# Nanobody mutations against an archaeal DUF47 family protein

Target, a DUF47 family protein from Archaea: MSKAIYWQYNEFIQSRKEKLVKMLISEIIFLKTNIQKVRNQTEIQELKIALDKLEFLLTKLEKVSSDIPETDFDKIIMLIYGIFKVIAEKLEV

Starting nanobody, numbered sequentially like the target: EVQLVESGGGLVQAGESLRLSCAASGSTISDYRAGWYRQPPGKQREGVAAIMPFGITRYAESVKGRFAISKANAKNTVYLQMNSLRPEDTAVYYCKVTEGTRDYWGQGTQVTVSS

The predicted pose of the binder on its target:
């Protein structure tokens, strides 16, 4: 396998990671800004848990080298989707 | 740098429909939160609808069931379909896209609904 093919593969993996990081940062900022608009104490607690999970995932993604297996990306995407659904159910637009 | 251009506003009668468009340039919007906000005359800007990654949508209670947010990734465009318009929907409508830590806003498009 040529060095050019390995380089293209690494750039493809890095691009997916960068997109996930940007998504997480954007949603973390949104949640921090908007959580104070929520009145229900149970919903506030659920959103704080979601925020902690997003921050943990962000830290994990930032520390991982460029050799993340594709199946680990799929698992991370599924976790992020679940967290985003919780946020959407609890926060106003 | 992302630039957003809204279009599709205008003057309509109550009960009619309009479709707003927000064309983005400078970045692919498919992966980011996008939304529509409106500022009624003499009032603060308020959220109307949002579309999040993975196609998750949210609506203000006042527009739920009447408005639909969507996006066309091939055209890098976010839409707001507004049905059963009411005079209280009169506002300047703004598109917003969040990319990482940056918020980008359009210049707004006027929607006026007469009775």

All structures and binding outcomes here are computed predictions, not measurements.

## The CDR2 tip and CDR1

The first candidate has leucine in place of the binder's CDR2 residue Phe54, which packs against the target's Ile77, Tyr81 and Phe84. The model says the interface keeps about the same strength. Leucine retains those partners and adds Met23 and Ile80, while the binder's Asp31 loses its salt bridge to target Lys19. This hydrophobic patch seems to accept an aliphatic side chain, but Phe54 stays.

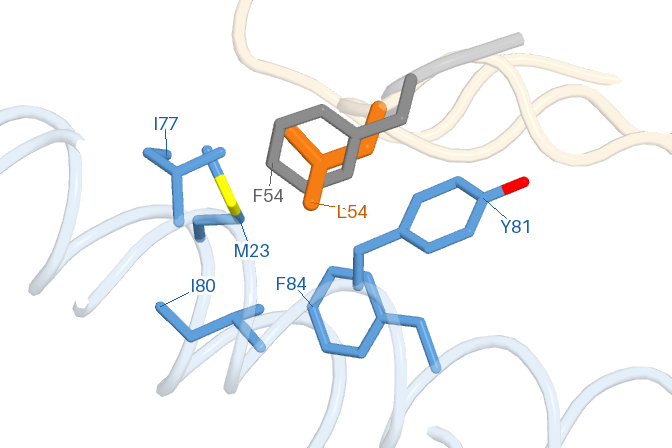
Leucine in place of Phe54 near Met23, Ile77, Ile80, Tyr81 and Phe84, with the old side chain gray, the new one orange and target residues blue. These views use one predicted model apiece and draw its polar contacts as dashes; some don't hold up in repeat predictions, and the text doesn't count them.

Next comes phenylalanine in place of Arg33, a CDR1 residue that forms a salt bridge with the target's Glu27 and rests on Phe30. Predicted binding moves sharply downward, and the model cannot place the binder reliably. Leaving Glu27 without a positive partner is a likely cause.

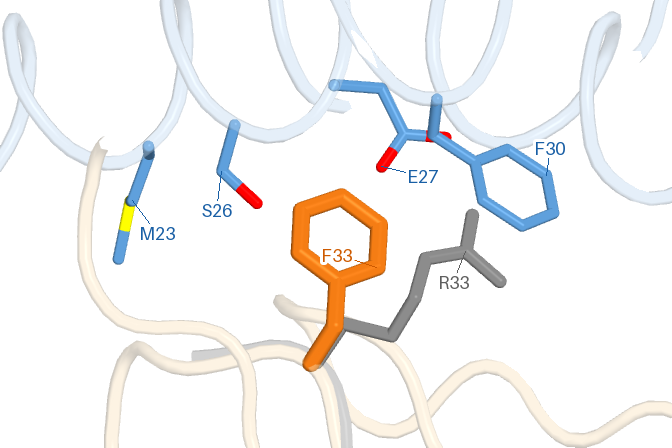
Phenylalanine in place of Arg33, laid onto the earlier pose, with target Met23, Ser26, Glu27 and Phe30.

Lysine in place of Arg33 alters the same contacts with Glu27 and Phe30. This variant shows essentially unchanged predicted binding. Lysine only grazes the target's Ser26 and Phe30, but the binder's Arg58 takes over both the salt bridge and the Phe30 packing, giving up its hydrogen bond to target Ala88. That compensation may explain the tolerance. Arg33 is kept.

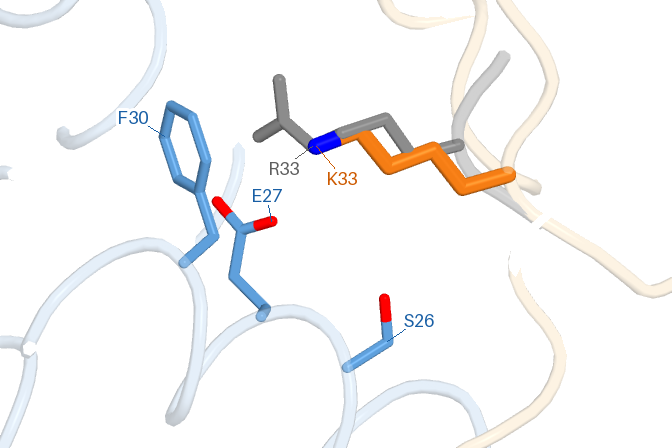
Lysine in place of Arg33, with target Ser26, Glu27 and Phe30.

## The CDR2 flank

One candidate combines isoleucine in place of Ala50, which just reaches the target's Val93, with tryptophan in place of Ile56, which lies on the target's Tyr81, Phe84 and Lys85. Computed affinity is neither gained nor lost. Ile50 packs against Val93, and Trp56 trades Phe84 for Ala88. The added bulk apparently fits without benefit, and neither mutation is kept.

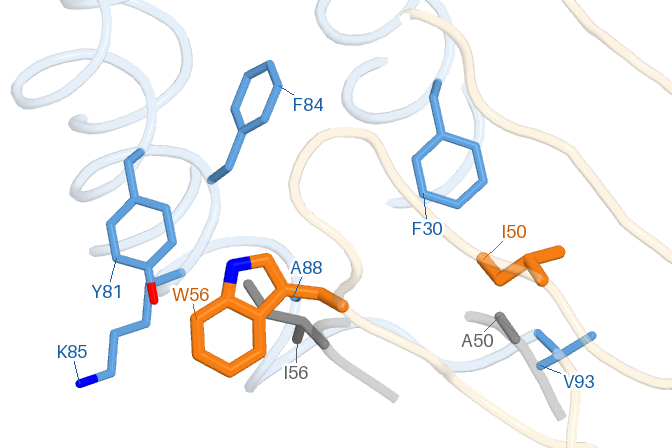
Isoleucine in place of Ala50 and tryptophan in place of Ile56, with target Tyr81, Phe84, Lys85, Ala88 and Val93.

With tyrosine in place of Ile56, the binder again changes where it meets Tyr81, Phe84 and Lys85. Its predicted affinity falls, and no dependable pose emerges. Size alone is a poor explanation, since tryptophan fits alongside Ile50; the polar hydroxyl may be unwelcome.

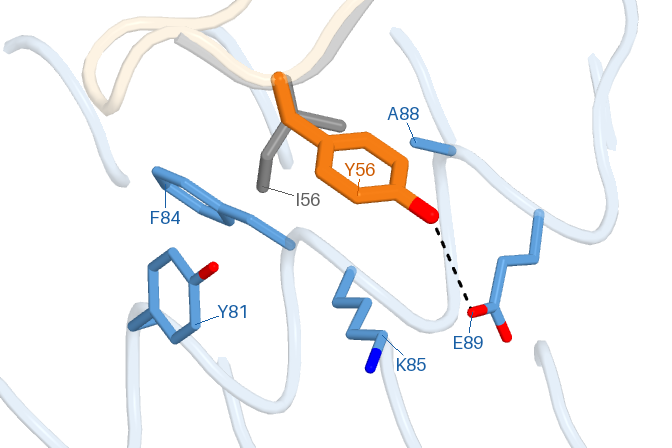
Tyrosine in place of Ile56, with target Tyr81, Phe84, Lys85, Ala88 and Glu89.

Glutamate in place of Ile56 brings a charge to those same three target residues. It appears strongly detrimental to modelled binding, and the pose is uncertain. Although Lys85 is nearby, the cost of burying a carboxylate against two aromatic rings probably outweighs any attraction.

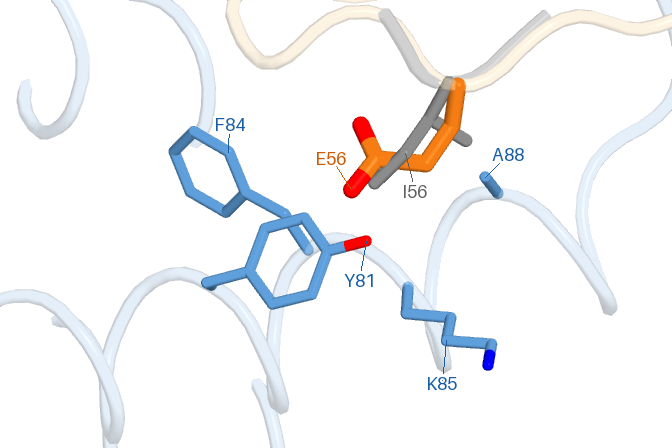
Glutamate in place of Ile56, with target Tyr81, Phe84, Lys85 and Ala88.

The following candidate has histidine in place of Phe54 and alanine in place of Ile56, residues that together cover the target's Ile77, Tyr81, Phe84 and Lys85. The model says the pair weakens the interface, and it finds no convincing placement. Reduced hydrophobic coverage is a plausible reason, though the two effects cannot be separated.

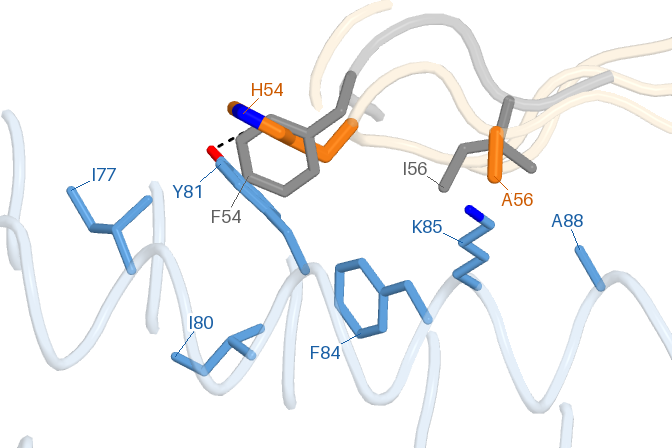
Histidine in place of Phe54 and alanine in place of Ile56, with target Ile77, Ile80, Tyr81, Phe84 and Lys85.

## The end of the target's last helix

Lysine in place of Arg58 changes a CDR2 residue that packs on the target's Ala88 and hydrogen-bonds to the backbone of Ala88 and Leu91. Per the model, binding moves far upward, making this the best design so far. Lys58 bonds to the backbone of Ala88 and Glu89 and packs against Val93, which the binder's framework Tyr37 now also touches. A helix's end exposes carbonyl oxygens, and lysine's compact charged tip may fit them better than arginine's broad one.

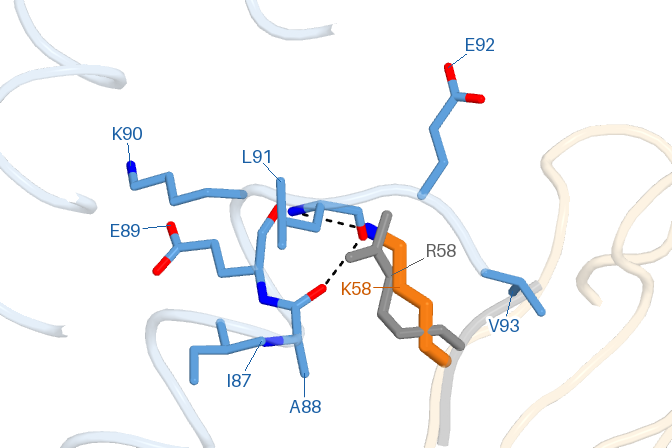
Lysine in place of Arg58, with target Ala88, Glu89, Leu91 and Val93.

## Contacts across the three loops

With Lys58 carried forward, the next candidate has leucine in place of Met52 and valine in place of Ile56. Met52 touches the target's Glu27, Phe84, Ile87 and Ala88, and Ile56 touches Tyr81, Phe84 and Lys85. The variant shows about the same predicted binding. Leu52 keeps only Phe84, while Val56 keeps all three partners. Shorter hydrophobic side chains seem sufficient, but the pair is not adopted.

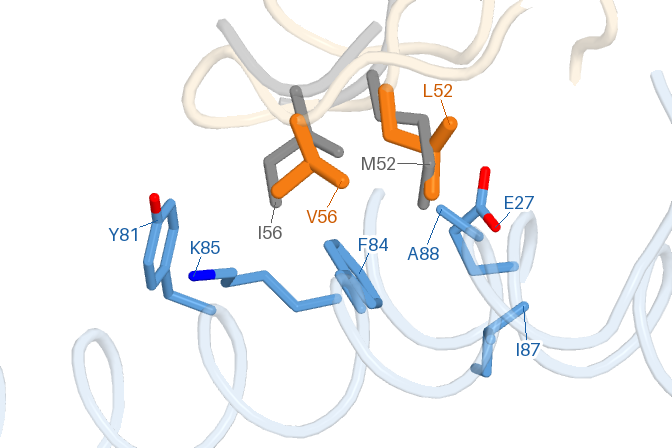
Leucine in place of Met52 and valine in place of Ile56, with target Glu27, Tyr81, Phe84, Lys85, Ile87 and Ala88.

Phenylalanine in place of Tyr32 removes the hydroxyl from a CDR1 ring lying against the target's Lys22. Predicted affinity is neither gained nor lost. Phe32 makes the same contact, suggesting that the hydroxyl contributes little. Tyr32 remains.

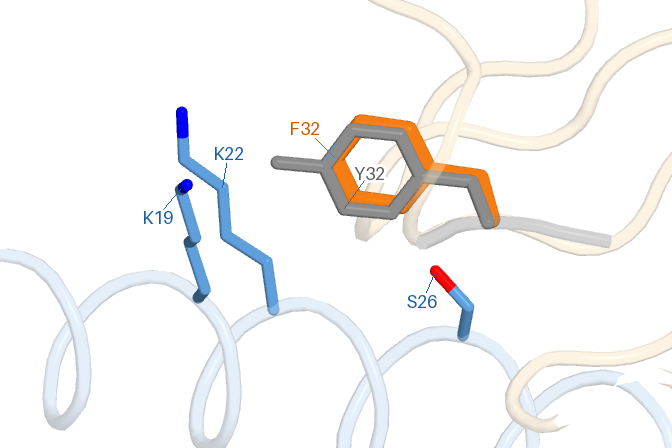
Phenylalanine in place of Tyr32, with target Lys19, Lys22 and Ser26.

Valine in place of Ile56, on the target's Tyr81, Phe84 and Lys85, is now paired with tyrosine in place of Thr101, a CDR3 residue touching the target's Ile29. The binder's computed affinity rises, and both mutations enter the best design so far. Each keeps its partners. Elsewhere in the binder, Thr98 gains a backbone hydrogen bond to target Ser26, Tyr32 shifts from Lys22 to Ser26, and Phe54 trades Tyr81 for Leu20. A ring may cover Ile29 more fully, but neither mutation is tested alone.

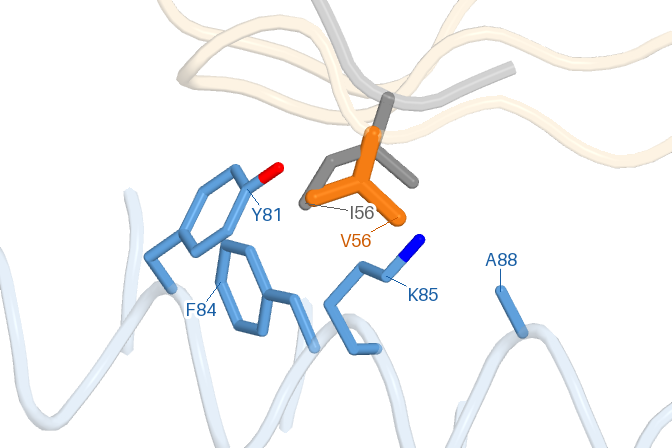
Valine in place of Ile56, with target Tyr81, Phe84, Lys85 and Ala88.

Serine in place of Thr98 trims a CDR3 residue whose backbone hydrogen-bonds to the target's Ser26. It appears inconsequential for predicted binding. The bond persists, presumably because it does not need threonine's methyl group. Thr98 stays.

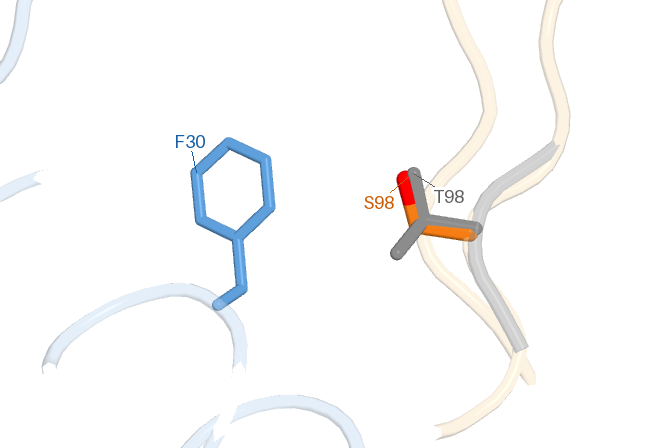
Serine in place of Thr98, with target Phe30.

Another candidate has tryptophan in place of Phe54 and aspartate in place of Gly100. Phe54 now sits among the target's Leu20, Met23, Ile77, Ile80 and Phe84, and Gly100 in CDR3 makes a backbone hydrogen bond to target Ser26. The model says the pair greatly weakens the interface, leaving no trustworthy pose. Tryptophan may overfill the patch, aspartate may disturb the loop, or both.

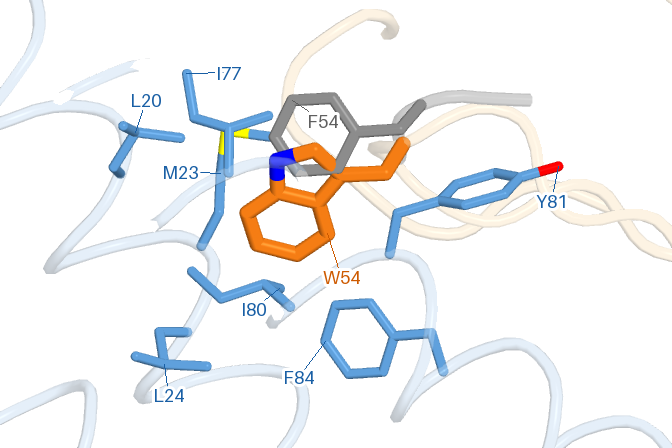
Tryptophan in place of Phe54, with target Leu20, Met23, Ile77, Ile80 and Phe84.

## CDR1 and its neighbors

Leucine in place of Asp31 comes together with leucine in place of Met52. Asp31 currently packs against the target's Lys19 and Met23 without a salt bridge, and Met52 touches Glu27, Phe84 and Ile87. Per the model, binding moves upward, and this becomes the best design so far. Leu31 keeps only Lys19, Leu52 keeps Glu27 and Phe84, and the binder's Phe54 loses Leu20. These contacts do not explain the gain. Leucine may suit the hydrocarbon stem of Lys19, but the credit belongs to the pair.

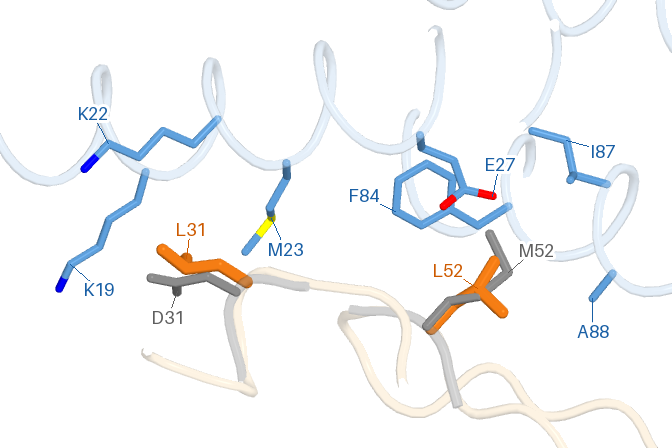
Leucine in place of both Asp31 and Met52, with target Lys19, Met23, Glu27, Phe84 and Ile87.

The next candidate has aspartate in place of Leu31, which touches the target's Lys19, and tyrosine in place of Arg33, the partner of Glu27 and Phe30. The variant shows far poorer predicted binding and cannot be placed with confidence. Losing the salt bridge is the likelier cause, given the result with phenylalanine at 33, although aspartate may contribute.

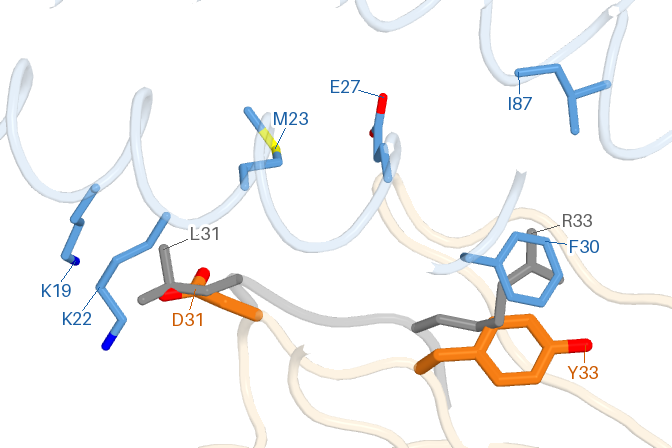
Aspartate in place of Leu31 and tyrosine in place of Arg33, with target Lys19, Met23, Glu27 and Phe30.

Phenylalanine in place of Leu31, beside the target's Lys19, is combined with tyrosine in place of Gly100, whose backbone bonds to target Ser26. Modelled affinity is lost as a result. Phe31 reaches Lys19, Lys22 and Met23, and Tyr100 packs on Ile25, Ser26 and Ile29, but the backbone bonds from binder positions 98 and 100 to Ser26 both disappear. The extra packing may not repay that loss, though neither mutation is isolated.

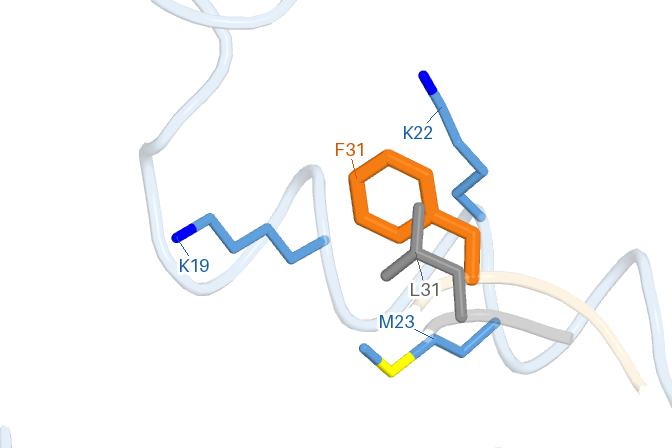
Phenylalanine in place of Leu31, with target Lys19, Lys22 and Met23.

## The resulting design

The overall best design carries Leu31, Leu52, Val56, Lys58 and Tyr101. It is predicted to bind far better than the starting nanobody, with a confidently modelled interface.

Final sequence: EVQLVESGGGLVQAGESLRLSCAASGSTISLYRAGWYRQPPGKQREGVAAILPFGVTKYAESVKGRFAISKANAKNTVYLQMNSLRPEDTAVYYCKVTEGYRDYWGQGTQVTVSS

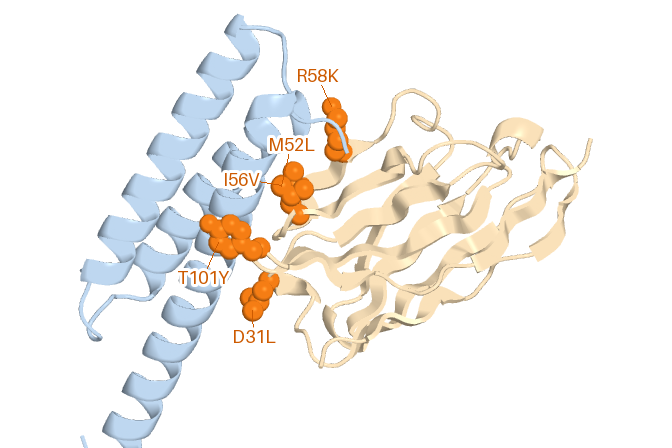
The final complex, with the target pale blue, the binder pale orange and side chains that differ from the start as orange spheres.

## What the target wants

The predictions favor moderately sized hydrophobic side chains across CDR2: methionine or leucine at binder position 52, phenylalanine or leucine at 54, and isoleucine or valine at 56. Together with the binder's Pro53, these cover the target's Met23, Ile77, Ile80, Tyr81, Phe84 and Lys85.

They also favor two positive charges. Binder Arg33 pairs with target Glu27, and Lys58, the only single mutation with a clear predicted gain, meets the backbone of target Ala88 and Glu89. CDR3 seems best served by threonine or serine at 98 and glycine at 100, preserving backbone bonds to target Ser26. Leu31 against target Lys19 and Tyr101 against Ile29 are supported only as members of pairs.

The predictions argue against aromatic residues at binder position 33 and glutamate or tyrosine at 56. Histidine or tryptophan at 54, alanine at 56, phenylalanine at 31 and aspartate or tyrosine at 100 also warrant caution, although each is tested only alongside another mutation.